Recognition of a DUF309 domain-containing protein by a minibinder

The site on this DUF309 domain-containing protein from Geothermobacter hydrogeniphilus posed a problem of mixed chemistry. Its helices presented aliphatic and aromatic surfaces interspersed with glutamines and charged side chains, so a binder had to cover nonpolar patches while satisfying the polar groups between them. All structures and changes in binding described here were computed, and none was measured.

Target sequence: MRRYSDQPFPAYRHRLDRTPHPTRDPRGHSYGLPEPIPLSCSQRNWPGCEPYLYGVDLFNHGYFWEAHTAFEQVWLAEGRETVNGLFFQGLIQIAAGFLKLAGGEPDNARMLVELGIEKLPTEPEVFFGLQLSPFITRIRESLENEAIPPIIELQIENSF

Starting binder sequence, 64 residues: SLYEEFKKTYDENPDNPKVLFELASFYAEIKGDPRLYSYVLFSGPEQLPSIAKFHVELLKEEEQ

A model of the two together, with the target as the first chain:
Amino acid sequence: MRRYSDQPFPAYRHRLDRTPHPTRDPRGHSYGLPEPIPLSCSQRNWPGCEPYLYGVDLFNHGYFWEAHTAFEQVWLAEGRETVNGLFFQGLIQIAAGFLKLAGGEPDNARMLVELGIEKLPTEPEVFFGLQLSPFITRIRESLENEAIPPIIELQIENSF
Amino acid sequence: SLYEEFKKTYDENPDNPKVLFELASFYAEIKGDPRLYSYVLFSGPEQLPSIAKFHVELLKEEEQ
Repeated sequence: MRRYSDQPFPAYRHRLDRTPHPTRDPRGHSYGLPEPIPLSCSQRNWPGCEPYLYGVDLFNHGYFWEAHTAFEQVWLAEGRETVNGLFFQGLIQIAAGFLKLAGGEPDNARMLVELGIEKLPTEPEVFFGLQLSPFITRIRESLENEAIPPIIELQIENSF
Repeated sequence: SLYEEFKKTYDENPDNPKVLFELASFYAEIKGDPRLYSYVLFSGPEQLPSIAKFHVELLKEEEQ
């Protein structure tokens, strides 16, 4: 799986009520670390937006709780009523849905994922490097088939 | 008022998990409180009606 960030993954993937809470439990993988600071990202500079890139890597490797926290950094900075803020809130809800699915709550997973999809823009076709229609199709397939992992694939404009 | 709109929505949708989630999460969204938002996000369907009602009532208090 392609990585977009150089940050190492946490020691484990948090699963609700199955692993230590990452920040509240002394055994948690991020216990004692400072809270992440909100960070604004834009359509122009998103390839340098570390919480977005790391959030995508986390999501693609099944770190759904951790992905939701990374996306929250951008969401809080963009605000709840902007197109960008709604996009990040959508990603947060989709990540939360897959965390619920991993916990055996498929109905709650579907509800959260569909609410998240509703927050994604309908245009342009590529938003923050993400091809929206193929992504939505993949996400819905992943809800119903464990053999199809959910994946965010970013289009990098440069051919490097 | 926003309280009156949300109270009506709550009363008309007491068993709709999607509506209850949106009502419960709204208060955390306007406060910009990620810890409260995450709490709502990962709450189960049995908890959502009470959370939604409580958050709607907080809107009333803030309008006064």

The binder presented mainly its second and third helices to the site. Each trial was compared with the parent, the best design up to that point.

Trial 1. With F26Y/S38T, predicted binding fell steeply, and no reliable complex was modelled. Binder Phe26 had only grazed target Arg80, whereas binder Ser38 had hydrogen-bonded to target His68 and Glu72. Threonine retains the hydroxyl, but its extra methyl may have crowded those partners. An effect of Tyr26 could not be excluded, and the parent was kept.

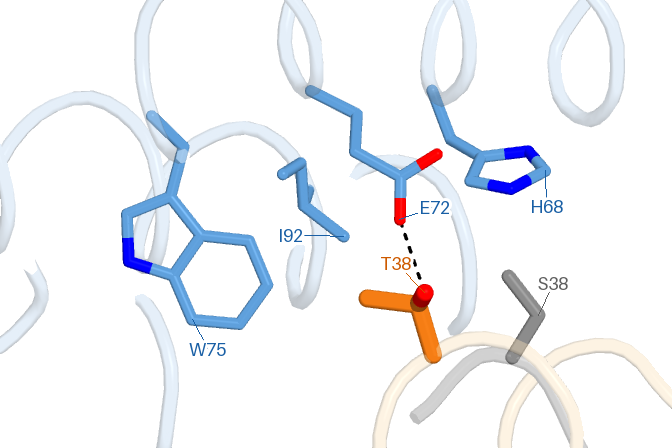
S38T near target His68, Glu72 and Trp75, with the old side chain gray, the new one orange and target residues blue. In every panel, a dashed line is a polar contact in that particular model; the text follows the consensus of the predictions, so the two can differ.

Trial 2. When E29Q/F42V was made, predicted recognition of the target deteriorated severely, leaving the binding mode uncertain. Binder Glu29 had rested on target Trp75 and hydrogen-bonded to Gln89. Binder Phe42 had lain among target Leu16, Trp65, His68, Ala96 and Leu99, with a backbone hydrogen bond to Lys100. Glutamine removed a charge, and valine was probably too short for that pocket. Neither was retained.

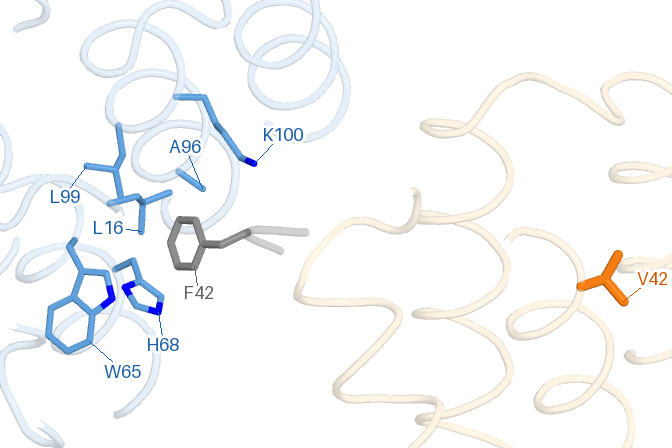
F42V laid onto the parent's pose, among target Leu16, Trp65, His68 and Leu99.

Trial 3. Incorporating I30P/L41A greatly reduced predicted affinity, and the model found no dependable placement. Binder Ile30 had leaned on target Arg80, and binder Leu41 on target Ala96. Proline may have distorted the second helix, while alanine would have surrendered most of leucine's nonpolar surface. The parent stood.

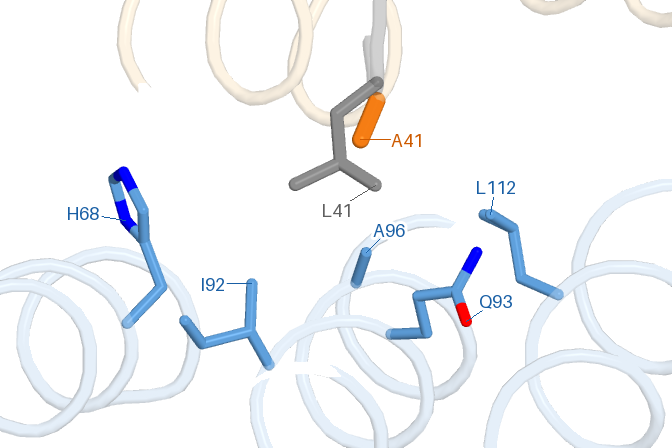
L41A near target Ile92, Gln93 and Ala96.

Trial 4. Under F26E/R35K, predicted binding to the target was better. Binder Glu26 formed a salt bridge with target Arg80, which phenylalanine had scarcely reached. Binder Lys35 paired with target Glu35, where arginine had made no lasting contact. Binder Glu29 also gained a bridge to Arg80, while Ile30 lost its packing there. Charge complementarity with these target loops was the likely benefit, and both mutations entered the parent.

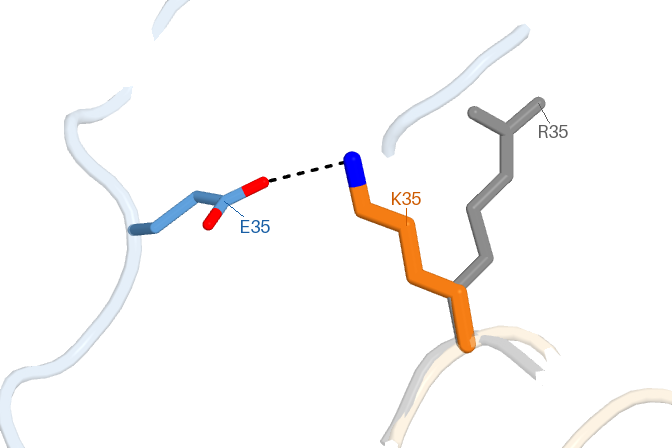
R35K beside target Glu35.

Trial 5. With Y37F/L41I, predicted binding dropped sharply, and no trustworthy complex emerged. Binder Tyr37 had lain against target Trp75 and hydrogen-bonded to Gln89 and Gln93, bonds for which phenylalanine lacks the hydroxyl. Binder Leu41 had contacted target Gln93 and Ala96, and isoleucine moved its branch point toward the backbone. Either change might have spoiled the fit, and both were discarded.

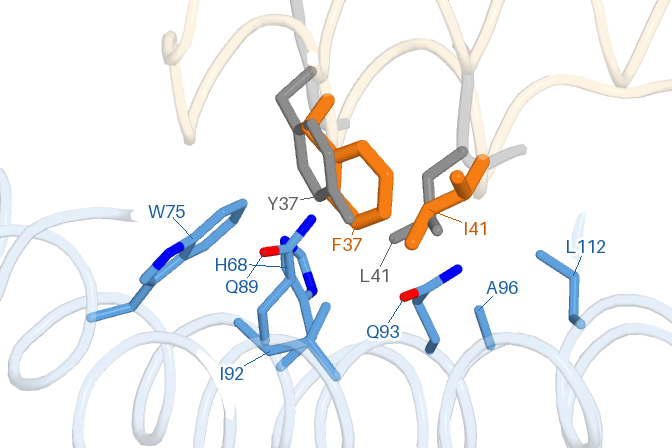
Y37F/L41I near target Trp75, Gln89, Gln93 and Ala96.

Trial 6. Once P17F/F42Y was introduced, modelled recognition deteriorated greatly, with no well-defined binding mode. Binder Pro17 had merely brushed target Met111. Tyrosine at binder position 42 would have brought a hydroxyl into the largely nonpolar pocket around target Leu16, Trp65 and Leu99, a plausible cost, although the bulk of Phe17 might also have mattered. The parent was unchanged.

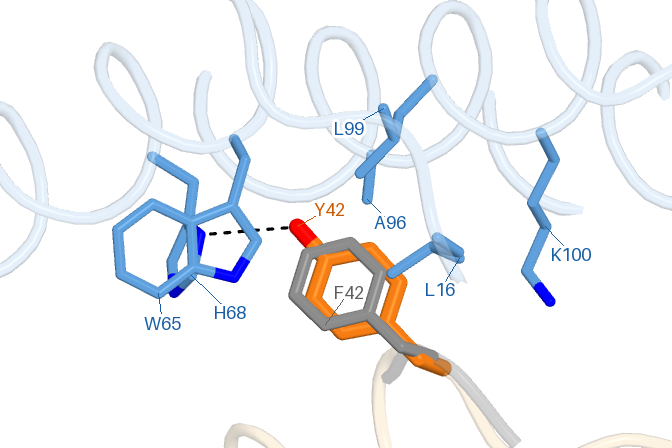
F42Y among target Leu16, Trp65, His68 and Leu99.

Trial 7. Incorporating E22W/S43W lowered expected affinity by a wide margin. Binder Trp43 kept serine's backbone hydrogen bond to target Lys100 and added packing against Lys100, Asn108, Met111 and Leu112. Binder Glu22 had touched target Leu115 while lying near the like charge of Glu118, but Trp22 found no stable partner. Binder Tyr37 also lost its bond to target Gln93, suggesting that the added bulk disturbed the interface. The pair was dropped.

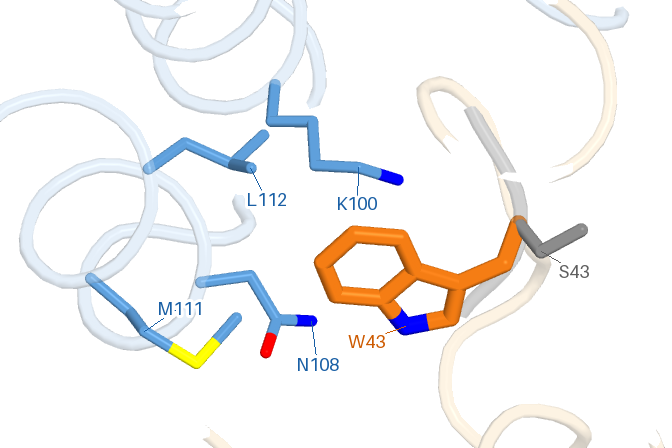
S43W beside target Lys100, Asn108, Met111 and Leu112.

Trial 8. Under F42L/G44R, computed binding was better. Binder Leu42 preserved the contacts with target Leu16 and Leu99 and the backbone bond to Lys100, but gave up Trp65, His68 and Ala96. Binder Arg44 formed a salt bridge with target Asp17, where glycine had only skimmed Lys100. Binder Lys18 lost its bridge to target Glu118. The pocket evidently did not require an aromatic ring, though the gain could not be assigned to either mutation. Both were carried forward.

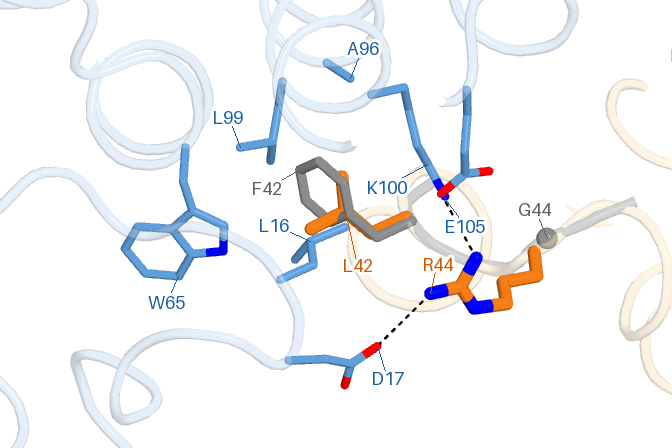
F42L/G44R near target Leu16, Asp17, Leu99 and Lys100.

Trial 9. With E29D/K35E, predicted binding went down. The shorter binder Asp29 still lay against target Trp75 and Arg80 but missed the hydrogen bond to Gln89. Charge reversal at binder position 35 abolished the salt bridge with target Glu35. These losses apparently outweighed the recovered pairing of binder Lys18 with target Glu118, and the parent was kept.

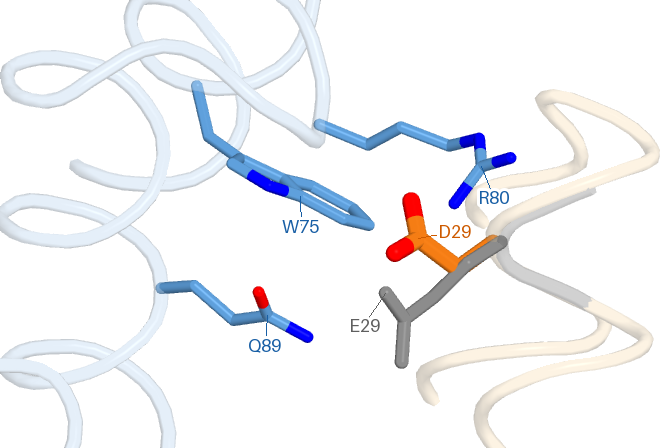
E29D near target Trp75, Arg80 and Gln89.

Trial 10. When K35R/L42N was made, predicted recognition deteriorated severely, and the binder could not be placed reliably. Arginine replaced the binder lysine that had paired with target Glu35, but the starting design had accommodated it. Suspicion therefore fell more on binder Asn42, a short polar residue poorly suited to leucine's place against target Leu16 and Leu99. Neither was adopted.

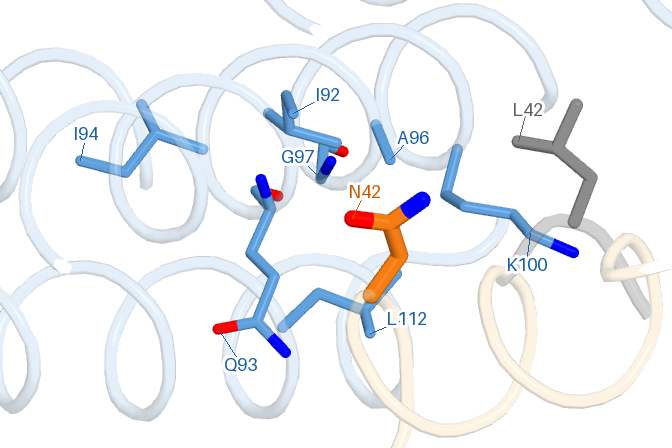
L42N laid onto the parent's pose, near target Gln93, Ala96 and Lys100.

Trial 11. Incorporating K35M/P45N reduced predicted affinity. Binder Asn45 touched target Asn108 as proline had, whereas the uncharged binder Met35 lost the pairing with target Glu35. That loss was the likelier cause, though removing proline could have loosened the start of the fourth helix. Binder Lys18 again bridged to target Glu118, but the parent stood.

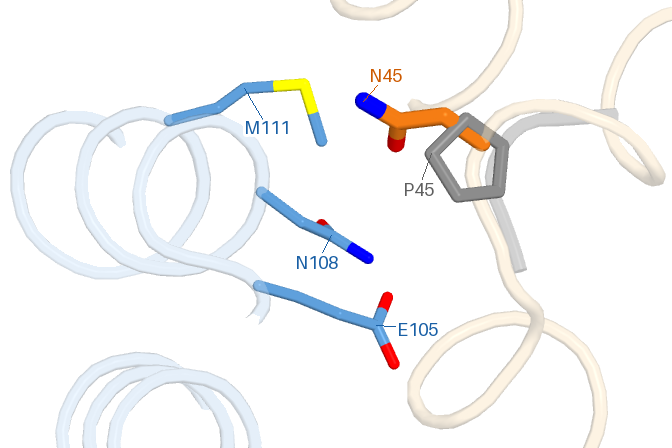
P45N near target Glu105, Asn108 and Met111.

Trial 12. Under K18R/Y37H, modelled binding was much worse. Binder Arg18 kept lysine's packing on target Met111 and Leu115 and gained a salt bridge with Glu118, while binder Glu29 added a backbone hydrogen bond to target Arg80. Binder His37 remained against target Trp75 but reached neither Gln89 nor Gln93. Together with trial 5, this suggested that tyrosine's length and hydroxyl mattered. The variant was set aside.

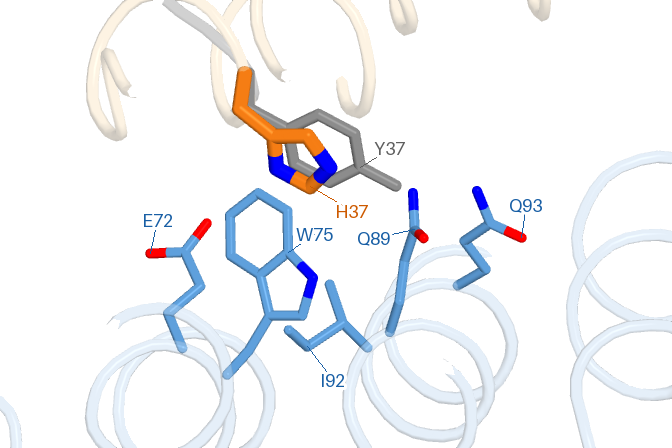
Y37H near target Trp75, Gln89 and Gln93.

Trial 13. With F21A/L42V, predicted binding fell heavily, and no credible complex was obtained. Binder Phe21 had covered target Met111, Leu112 and Leu115, a patch that alanine could hardly span. Valine also shortened binder residue 42, probably drawing it away from target Leu16 and Leu99. With both nonpolar anchors trimmed together, their contributions could not be separated. The parent was retained.

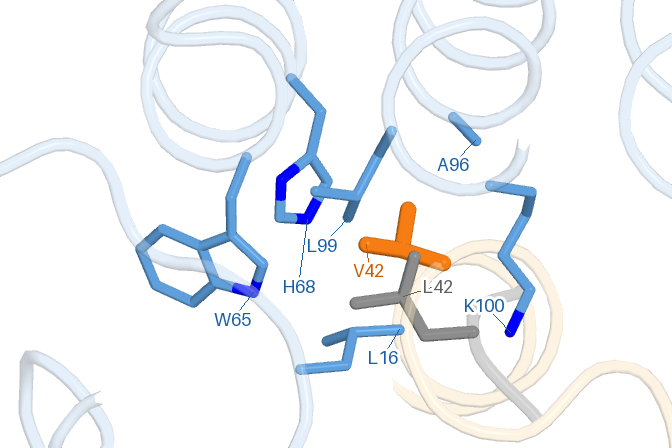
L42V among target Leu16, Trp65, Ala96 and Leu99.

Trial 14. Once E22Y/L42Q was introduced, expected recognition deteriorated greatly, and the binder's orientation became uncertain. Tyrosine removed the binder charge lying near target Glu118, but added bulk. Binder Gln42 had ample length, yet offered an amide in place of leucine's hydrocarbon to target Leu16 and Leu99, a probable mismatch. Both mutations were rejected.

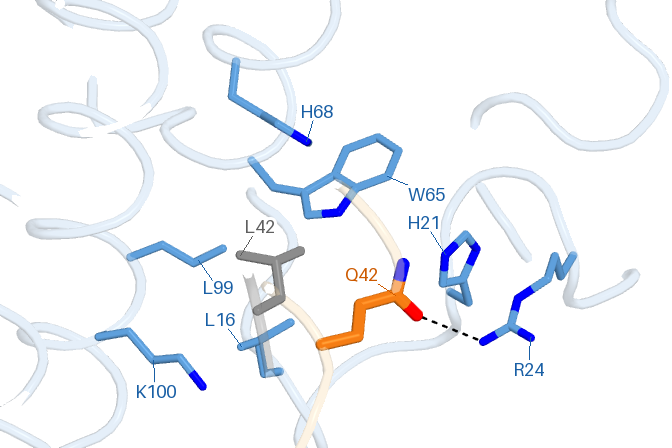
L42Q near target Leu16, Trp65, His68 and Leu99.

Trial 15. Incorporating L48I/F54K boosted predicted affinity. Both positions lay in the binder's fourth helix, and neither made persistent contact with the target before or after. Binder Lys18 regained its bridge to target Glu118, but that had also happened in trials 9 and 11, so the contacts did not explain the gain. An indirect effect on the binder's fold was possible. This variant became the parent.

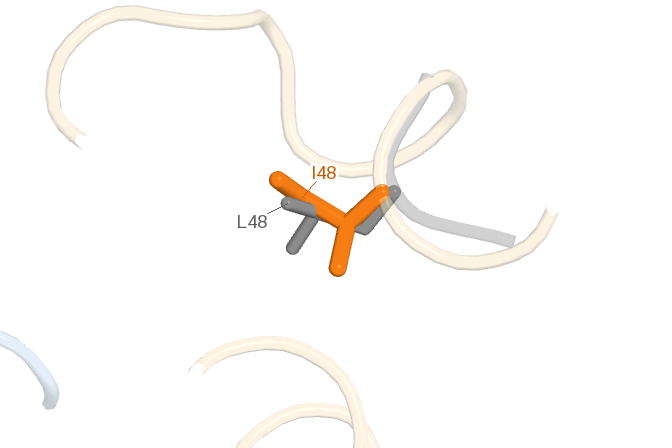
L48I, with no target residue close enough to be drawn.

Trial 16. Under E29D/I30V, computed binding was much worse. Binder Asp29 this time kept glutamate's contacts with target Trp75, Arg80 and Gln89, including the salt bridge and hydrogen bond. Binder Val30 lost isoleucine's marginal touch on Arg80, and binder Leu42 lost contact with target Leu99. The shorter side chains may have shifted the binder, but the contacts accounted poorly for so large a decline. The parent was kept.

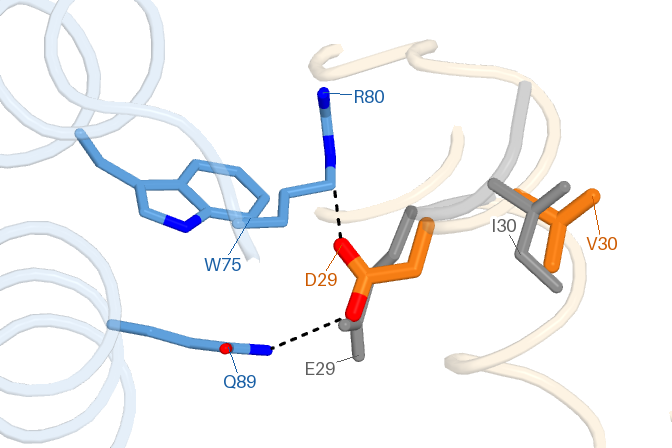
E29D/I30V near target Trp75, Arg80 and Gln89.

Trial 17. With I30V/L41I, predicted binding went down. Binder Val30 grazed target Arg80 as isoleucine had. Binder Ile41 retained target Ala96 but lost Gln93, while binder Tyr37 gained packing against target Gln89. Leucine's shape seemed the better fit, although Val30 may have shared the cost. Neither mutation was retained.

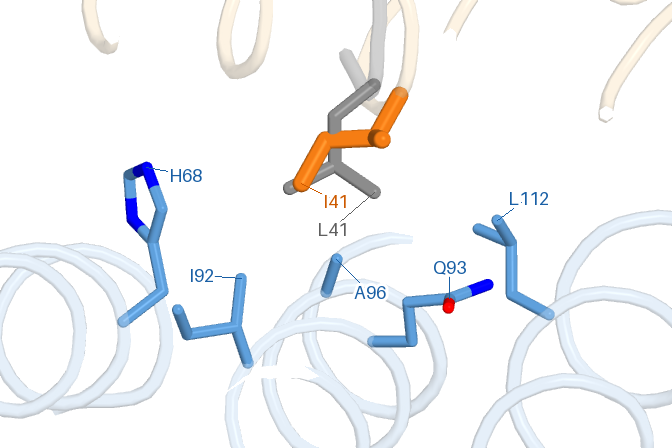
L41I near target Ile92, Gln93 and Ala96.

The best design overall came from trial 15 and carried F26E/R35K/F42L/G44R/L48I/F54K. It gave a confident model and was predicted to bind far better than the starting design.

Final binder sequence: SLYEEFKKTYDENPDNPKVLFELASEYAEIKGDPKLYSYVLLSRPEQIPSIAKKHVELLKEEEQ

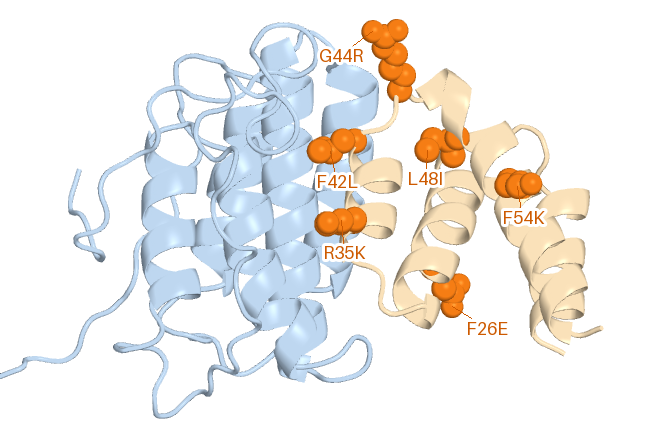
The final complex, with the target pale blue, the binder pale orange and side chains that differ from the start as orange spheres.

Although paired mutations left individual contributions uncertain, the predictions favored a nonpolar core of binder Phe21 on target Met111, Leu112 and Leu115, binder Leu41 on target Gln93 and Ala96, and binder Leu42 against target Leu16, Ala96 and Leu99. Position 42 appeared to need a sizeable hydrocarbon side chain, either leucine or phenylalanine. Polar recognition rested on binder Tyr37 bonding to target Gln89 and Gln93, binder Ser38 bonding to target His68 and Glu72, and backbone bonds from binder positions 42 and 43 to target Lys100.

Around this core, the predictions favored complementary charges: binder Glu26 and Glu29 for target Arg80, binder Lys35 for target Glu35, and binder Lys18 for target Glu118. The bridge from binder Arg44 to target Asp17 was less secure, being absent from the final model. The changes to avoid, on this evidence, were valine or polar side chains at binder position 42, replacement of Tyr37, trimming of positions 21, 29, 30 or 41, branching close to the backbone at 38 or 41, loss of the positive charge at 35, and bulky aromatics at 22 or 43.